# Substitutions in a minibinder facing a loop phenylalanine of TsaE

A phenylalanine marked this site, sitting on a short loop between a strand and a helix. The target was the tRNA threonylcarbamoyladenosine biosynthesis protein TsaE from Atribacterota, and the binder was a helical protein of 67 residues. All structures and binding effects described here were computational predictions, with no experimental measurement behind them.

Target sequence: MTLLDRHLSFSEKETMKIAGQFTQKYFQPGIPILLSGRLGAGKTYFTKGIAQALGIPSRDVMSPSFALIKEYSGPVYTLNHMDFYRLESWQDVELLGIEEYFSPTSFTVIEWGDRFLVYFSPPYFVVKLTATNGKNRLIEVFYQNDEQ

Starting binder sequence: MTTLEMLRESIAKYHPQLPEGFGDPVLDAIVKFREENGVSQEEVNDGLKEAFKNDPEAEEKFYRSLS

A model of the two together, with the target as the first chain:
Amino acid sequence: MTLLDRHLSFSEKETMKIAGQFTQKYFQPGIPILLSGRLGAGKTYFTKGIAQALGIPSRDVMSPSFALIKEYSGPVYTLNHMDFYRLESWQDVELLGIEEYFSPTSFTVIEWGDRFLVYFSPPYFVVKLTATNGKNRLIEVFYQNDEQ
Amino acid sequence: MTTLEMLRESIAKYHPQLPEGFGDPVLDAIVKFREENGVSQEEVNDGLKEAFKNDPEAEEKFYRSLS
């Protein structure tokens, strides 16, 4: 897995801006984006930033939580927003059929997707959000291409 | 004076006892530097990237010290 970028963010607004810049810089629909970080690290704010870059009102985007998957239609792309926090096993994930969401017309963002990282087939992005103090965050962008 | 030189001076001003290590006090110094000079997060992040371009070990050490 290759580190592509590191960003310090000093607010929720800056986290959203960094996510929008990520979406434009690494514009690859159909490649899943796995968000890693503790509860409250800013995963949903990062997702709101992706949504905004896709023309989806960021206020509409909330963590899927118990619904597991929410879909948002933008002018050109669909945003598939998933949350694996409450899943107990990969078998639970397999029942969702998540790979059918990885299409050239959609962006798929998976909060807590790193919980099952060993089961994901490349390629994928991992965005790691580390809380430093207060509202400050370290945002690290990783990419996993095909092996070797 | 470049943005990077100003950032380094701000860090040294607030945390002179941290010769190589950075951490939460360094983050506070960066915030204060931005407030005093009107520097965006993009400018800070670009400045850090430039500062470490030839020293990836120092870059790793800096970012790990923030957690």
């Amino acid at each position: 897995m290759t580190l592509l970028d590191r960003h310090l963010s000093f607010s929720e607004k800056e986290t959203m801006k960094i996510a929008g810049q990520f979406t434009q810089k690494y514009f690859q629909p159909g490649i899943p984006i796995l968000l890693s970080g503790r509860l409250g690290a800013g995963k949903t704010y990062f997702t709101k930033g992706i949504a905004q870059a896709l023309g989806i009102p960021s206020r509409d985007v909330m963590s899927p939580s118990f619904a597991l998957i929410k879909e948002y239609s933008g002018p050109v792309y669909t945003l598939n927003h998933m949350d694996f926090y409450r899943l107990e096993s990969w078998q639970d994930v397999e029942l969702l059929g998540i790979e059918e969401y990885f299409s050239p017309t959609s962006f798929t963002v998976i909060e807590w997707g790193d919980r099952f990282l060993v089961y994901f087939s490349p390629p994928y992005f991992v965005v790691k959000l580390t809380a430093t103090n207060g509202k400050n965050r370290l945002i690290e962008v990783f990419y996993q291409n095909d092996e070797q | 004076m470049t943005t990077l030189e100003m950032l380094r001076e701000s860090i040294a001003k607030y945390h002179p006892q941290l010769p190589e290590g950075f951490g939460d006090p360094v983050l506070d110094a960066i915030v204060k530097f931005r407030e005093e000079n009107g520097v965006s997060q993009e400018e800070v992040n670009d400045g850090l990237k430039e500062a470490f371009k030839n020293d990836p070990e120092a870059e790793e050490k800096f970012y790990r010290s923030l957690s």

In the starting model, binder helix 2 gathered I30, V31 and R34 around that phenylalanine, target F10. Helix 3 ran past target H7 and L8 and the helix bearing E14, K17, I18 and Q21, while helix 4 met the strand residues R6, L8 and L138. Each mutant was made from the working design, meaning the best one up to that point, and compared with it.

## E59N

Relative to the starting design, E59N made the protein a poorer predicted binder. Binder E59, on helix 4, had only grazed target R6, and the mutant could not be placed reliably on the target. Removing a negative charge near an arginine may have cost some attraction, but so slight a contact explained little. The substitution was dropped.

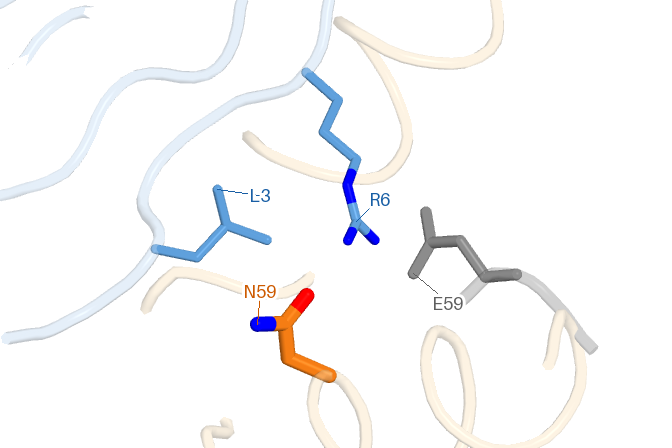
E59N overlaid on the earlier pose near target L3 and R6, with the old side chain gray, the new one orange and target residues blue, as in all the close-ups. These views use one predicted model apiece and draw its polar contacts as dashes; some don't hold up in repeat predictions, and the text doesn't count them.

## N45F

Under N45F, predicted affinity went down. Binder N45, on helix 3, had rested against target H7 and L8 and hydrogen-bonded to the L8 backbone. The mutant had no dependable docking arrangement. A phenyl ring cannot make that bond, so I suspected that it left a backbone group without a partner. N45 stayed.

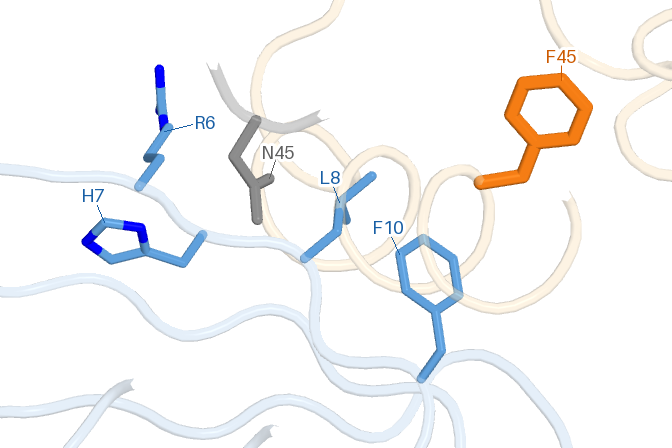
N45F overlaid on the earlier pose, beside target R6, H7, L8 and F10.

## E42D

The E42D mutant's computed affinity stayed about level with that of the working design. Binder E42, on helix 3, had formed a salt bridge with target K17 and a hydrogen bond to Q21, against which it also leaned. The shorter aspartate gave up that packing but kept both polar interactions, which apparently sufficed in this setting. With nothing gained, E42 was retained.

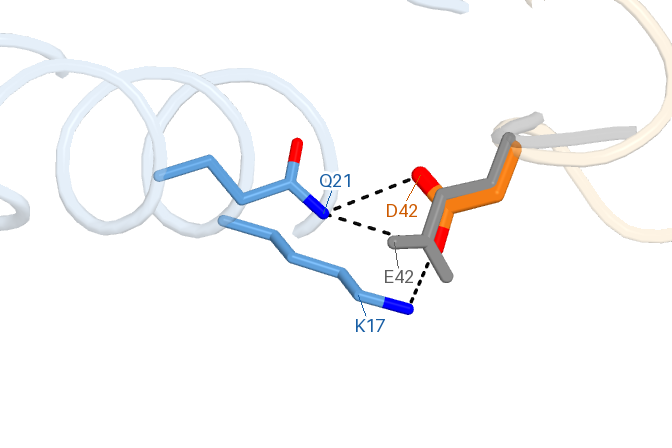
E42D with target K17 and Q21.

## N45W/S67Q

Introducing N45W/S67Q gave looser predicted binding, and the complex became uncertain. Tryptophan put a large ring where binder N45 had met target H7 and bonded to the L8 backbone. S67, at the binder's C-terminus, had merely brushed target T130. The earlier phenylalanine result made position 45 the likelier cause, though the pair could not be separated. Neither was kept.

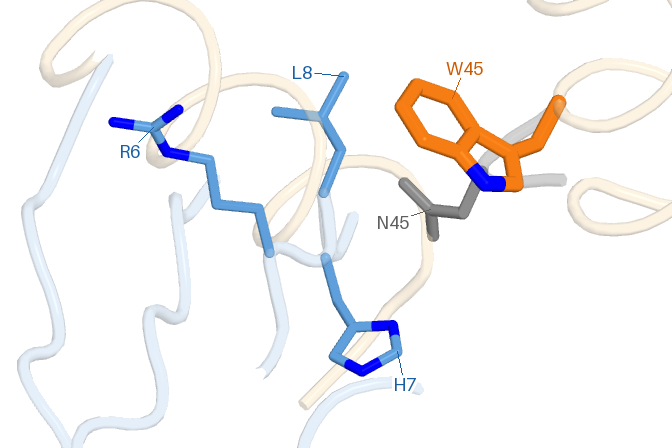
N45W overlaid on the earlier pose, beside target R6, H7 and L8.

## D24T/Y63A

According to the prediction, D24T/Y63A made the binder worse at holding the target. Binder D24, on helix 2, had touched target N133, while Y63, on helix 4, had spread across R6, L8 and L138. No trustworthy pose emerged for the mutant. Alanine could hardly cover the surface that a tyrosine had, but D24T may also have contributed. Both were discarded.

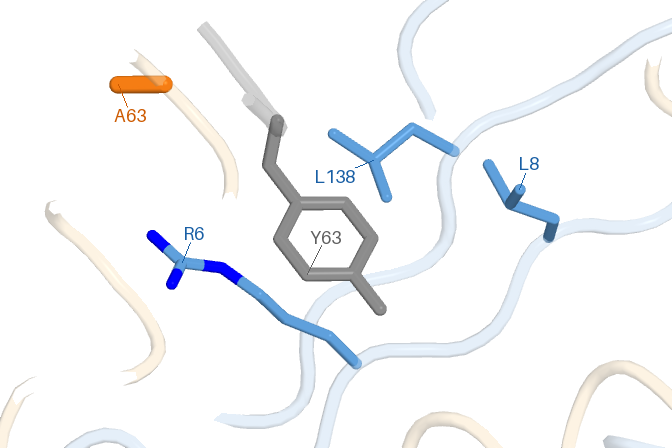
Y63A overlaid on the earlier pose, facing target R6, L8 and L138.

## L27T

Compared with the working design, L27T gave a poorer binder in the model. Binder L27, on helix 2, had lain against target T132, and with threonine the binding geometry was unresolved. Threonine is shorter, more polar and less comfortable in a helix, and any of these could have mattered. The leucine remained.

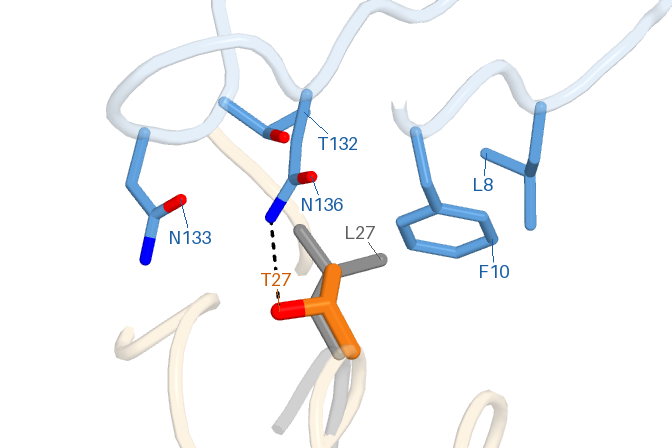
L27T among target L8, F10, T132, N133 and N136.

## L18D/Q41Y

Under L18D/Q41Y, predicted affinity went up. Binder position 18, in a loop, made no lasting target contact as either leucine or aspartate. On helix 3, Q41 had touched target E14 and I18. The tyrosine kept those contacts, extended to F10 and K17, and hydrogen-bonded to Q21.

A ring with a polar tip suited this mixed surface, since it could lie against nonpolar carbon while offering a hydroxyl to an amide. That made Q41Y the plausible source of the gain, although it was not tested alone. Both substitutions entered the working design.

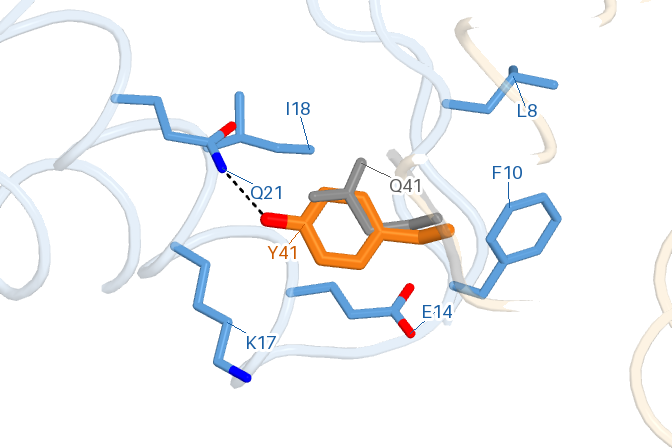
Q41Y with target F10, E14, K17, I18 and Q21, and L8 also drawn.

## V31F

The V31F mutant's modelled affinity sank below that of the working design. Binder V31, on helix 2, had sat against target F10, whereas the phenylalanine found no consistent contact with the target. The larger ring presumably did not fit the space the valine had filled. V31 was kept.

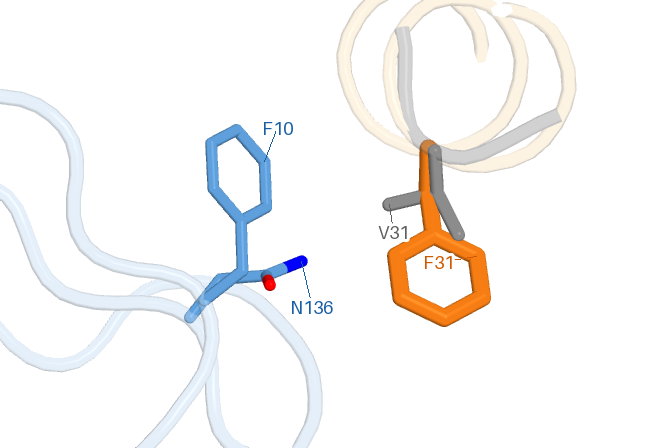
V31F near target F10 and N136.

## E42S

With E42S introduced, predicted binding became much looser. In this working design, binder E42 had hydrogen-bonded to target Q21, and the serine mutant could not be docked with confidence. Serine was perhaps too short to reach Q21, and it also removed a negative charge from the neighborhood of K17. It was not adopted.

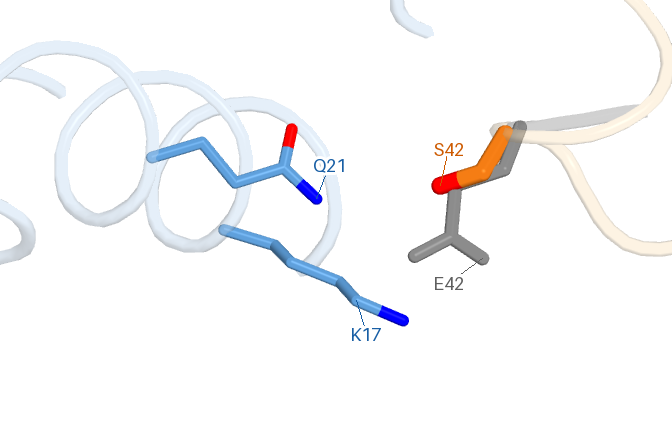
E42S with target K17 and Q21.

## N45L

The prediction had N45L making the binder far worse at holding the target. Binder N45 had still been nestled against target H7 and L8, bonded to the L8 backbone, and the mutant's placement was unreliable. Leucine is close to asparagine in size, so the missing amide looked a better explanation than bulk alone. N45 stayed.

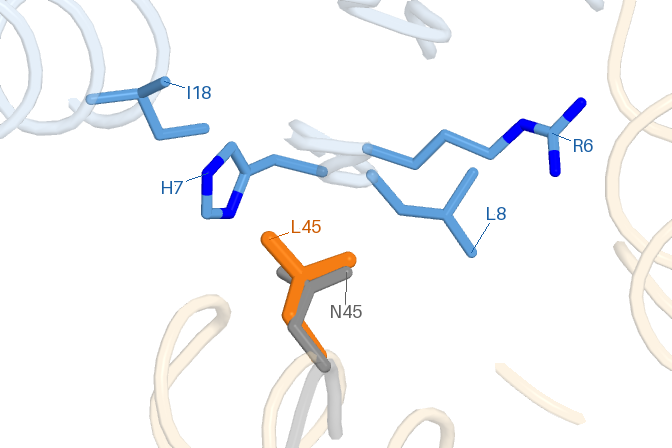
N45L overlaid on the earlier pose, beside target R6, H7, L8 and I18.

## V44L/K49V

Relative to the working design, V44L/K49V produced a much poorer predicted binder. Both positions lay on binder helix 3, where V44 had touched target F10 and K49 had by then paired with target D5. The mutant yielded no convincing complex. Leucine may have crowded F10, and valine could not form the salt bridge, but their effects could not be told apart. Both were dropped.

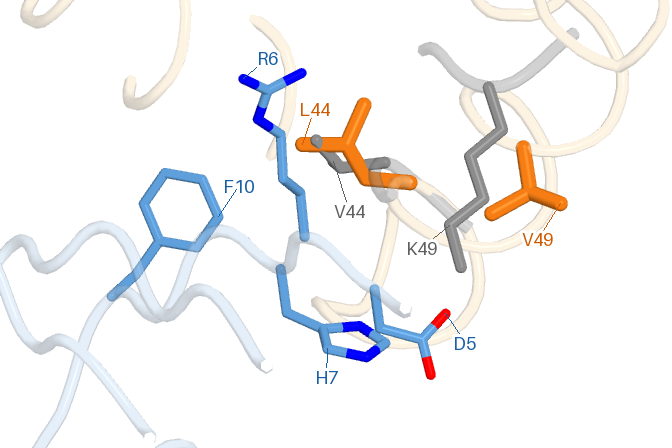
V44L/K49V overlaid on the earlier pose, with target D5, R6, H7 and F10.

## N37H

Under N37H, computed affinity rose. Binder position 37, on helix 2, had no persistent target contact before or after the substitution. The changes appeared elsewhere: binder F62 came against target L8 and L66 against T132, while L27 left T132 and K49 lost its salt bridge with D5. This suggested a shift in how the binder sat, though the contacts did not show why histidine caused it. N37H was carried forward.

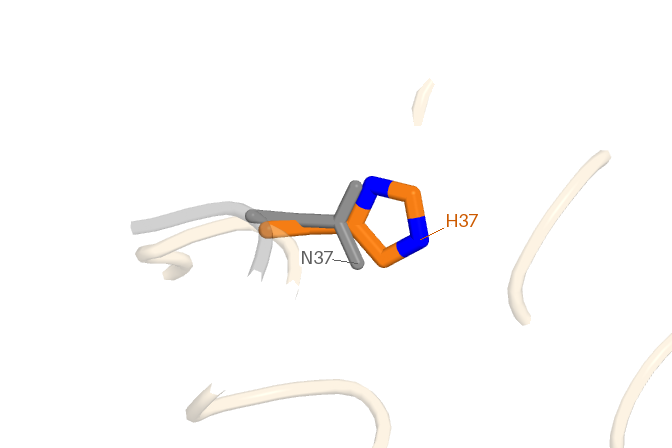
N37H, with no target residue close enough to be drawn.

## E42D again

In this background, the E42D mutant's predicted affinity fell far below that of the working design. Binder E42 had been only skimming target Q21, and the aspartate hydrogen-bonded to it. Elsewhere, binder L27 met target N136, K49 regained D5 and L66 moved from T132 to L8, while F62 lost L8.

The contacts that had arrived with N37H were thus undone, which may have outweighed the new bond. A substitution that was neutral earlier had become costly in a different setting, and E42 was retained.

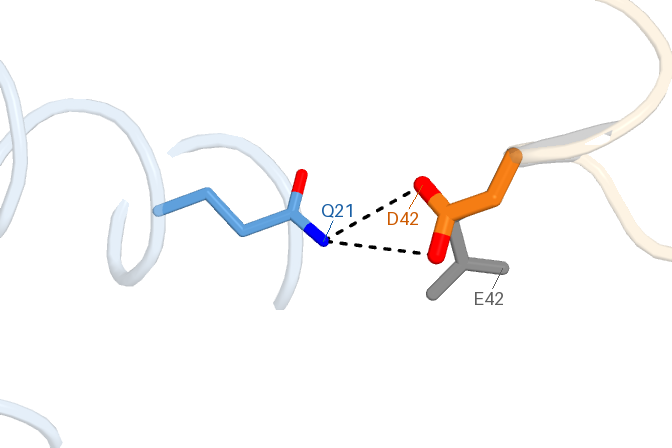
E42D with target Q21.

## M6F

Introducing M6F gave much tighter predicted binding. Position 6, on binder helix 1, made no regular contact with the target as methionine or phenylalanine. The one new contact was between binder L27 and target F10. The ring may have altered packing within the binder and so repositioned helix 2, but the contacts alone did not account for so large an effect. M6F joined the working design.

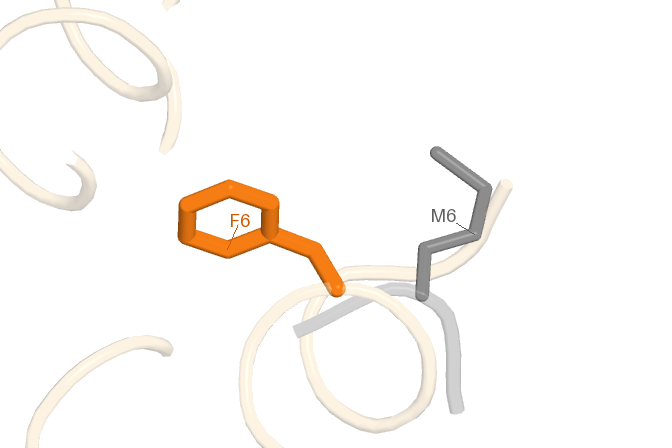
M6F, with no target residue near enough to be shown.

## V44I

According to the prediction, V44I made the binder no better or worse at holding the target. Valine and isoleucine at this helix 3 position both lay against target F10. Isoleucine preserves valine's branching near the backbone, and its extra carbon was apparently accommodated without benefit. V44 stayed.

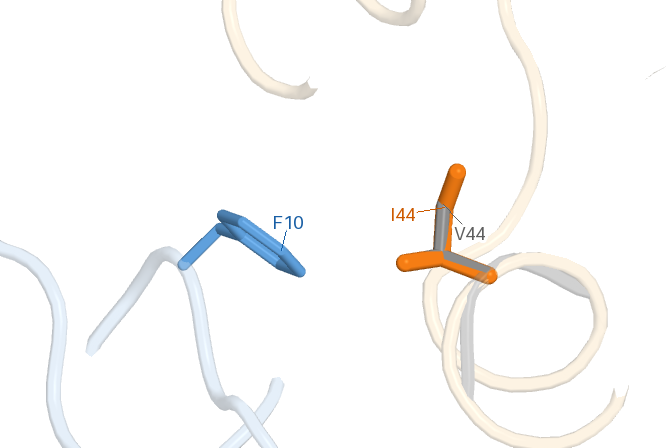
V44I with target F10.

## N45L again

Against the updated working design, N45L made a far poorer predicted binder. The asparagine's contacts with target H7 and L8, including the backbone hydrogen bond, had persisted through the accepted substitutions. With leucine, the model again failed to settle on a pose. Gains elsewhere had evidently not made the amide dispensable, and N45 remained.

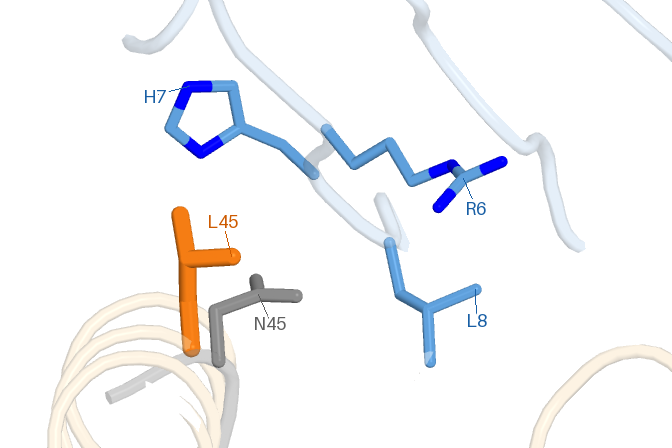
N45L overlaid on the earlier pose, beside target R6, H7 and L8.

## L48Q

Under L48Q, predicted affinity dropped steeply. Binder L48, on helix 3, had made only glancing contact with target L8, yet the mutant's position on the target was left in doubt. That contact seemed too small to explain the loss, and the leucine may instead have supported the binder's own hydrophobic packing. L48 was kept.

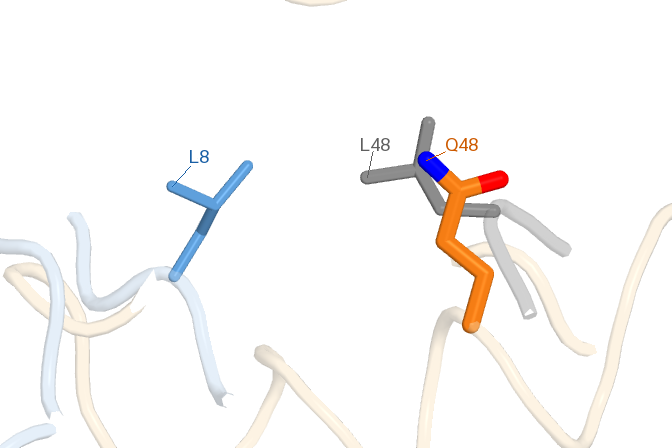
L48Q overlaid on the earlier pose, near target L8.

## Y41N/Y63F

The Y41N/Y63F mutant's computed affinity sank well below that of the working design. At binder position 41, asparagine still touched target F10 and E14 and found a hydrogen bond to the L8 backbone, but it lost the tyrosine's contacts with K17, I18 and Q21. F63 covered target R6, L8 and L138 as Y63 had. Salt bridges also returned, from binder E42 to target K17 and from K49 to D5.

The new polar contacts did not make up the difference. Reduced coverage of the target helix was my preferred explanation, though a role for the Y63 hydroxyl could not be excluded. Neither substitution was kept.

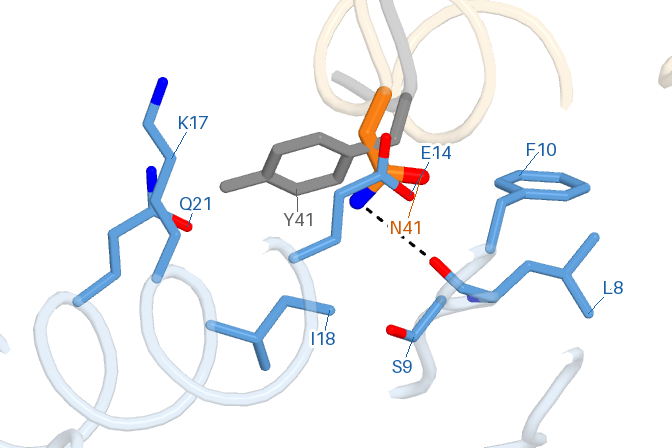
Y41N with target L8, F10, E14, K17, I18 and Q21.

## L27H

With L27H, the model gave much looser binding. Binder L27 had by then been resting against target F10, and the histidine mutant had no well-defined pose. Like threonine before it, histidine brought polarity and a different shape to a position that seemed to favor an aliphatic side chain. L27 stayed.

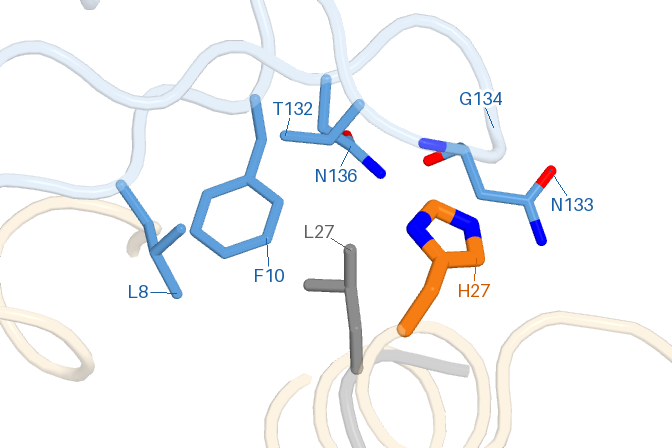
L27H overlaid on the earlier pose, among target L8, F10, T132, N133 and N136.

## The final design

The best design carried M6F/L18D/N37H/Q41Y. It was predicted to bind far better than the starting design, and its interface was modelled with confidence. Of the substituted residues, only Y41 made sustained contact with the target.

Final binder sequence: MTTLEFLRESIAKYHPQDPEGFGDPVLDAIVKFREEHGVSYEEVNDGLKEAFKNDPEAEEKFYRSLS

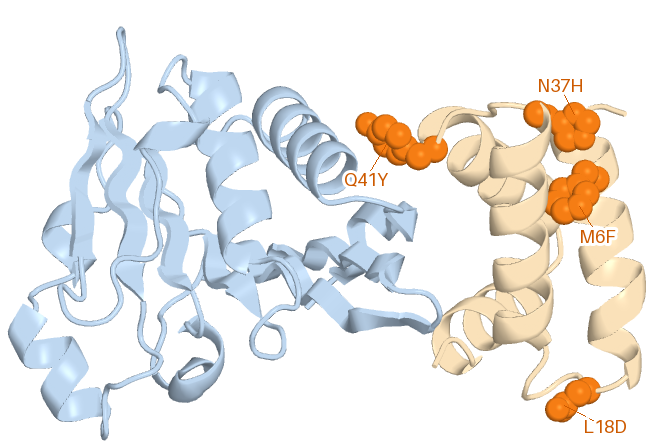
The whole final complex, with the target pale blue, the binder pale orange and the side chains that differ from the start as orange spheres.

## What this target wanted from a binder

The predictions favored a close hydrophobic collar around target F10, built from binder L27, I30, V31 and V44, with R34 alongside forming a salt bridge to target E14. Aliphatic side chains suited it: isoleucine was tolerated at 44, whereas phenylalanine at 31 and polar residues at 27 were disfavored.

On binder helix 3, they favored asparagine at 45 to bond with the target L8 backbone, and the better designs had tyrosine at 41, spanning target F10 to Q21. Glutamate was the safest choice at 42, as was leucine at 48. Over the target's strands, the best model placed the aromatic F62 and Y63 against L8, with Y63 also covering R6 and L138, and L66 against T132. Binder E60 paired with target R6, and R64 with E140, although R64 also lay near the like charges of R6 and K128.

The models argued against nonpolar replacements at binder position 45, against removing acidic side chains at 42 and 59, and against assuming that an extra hydrogen bond or salt bridge meant a better design. They also favored F6 and H37, both away from the interface, so the residues behind the binding surface deserved attention too.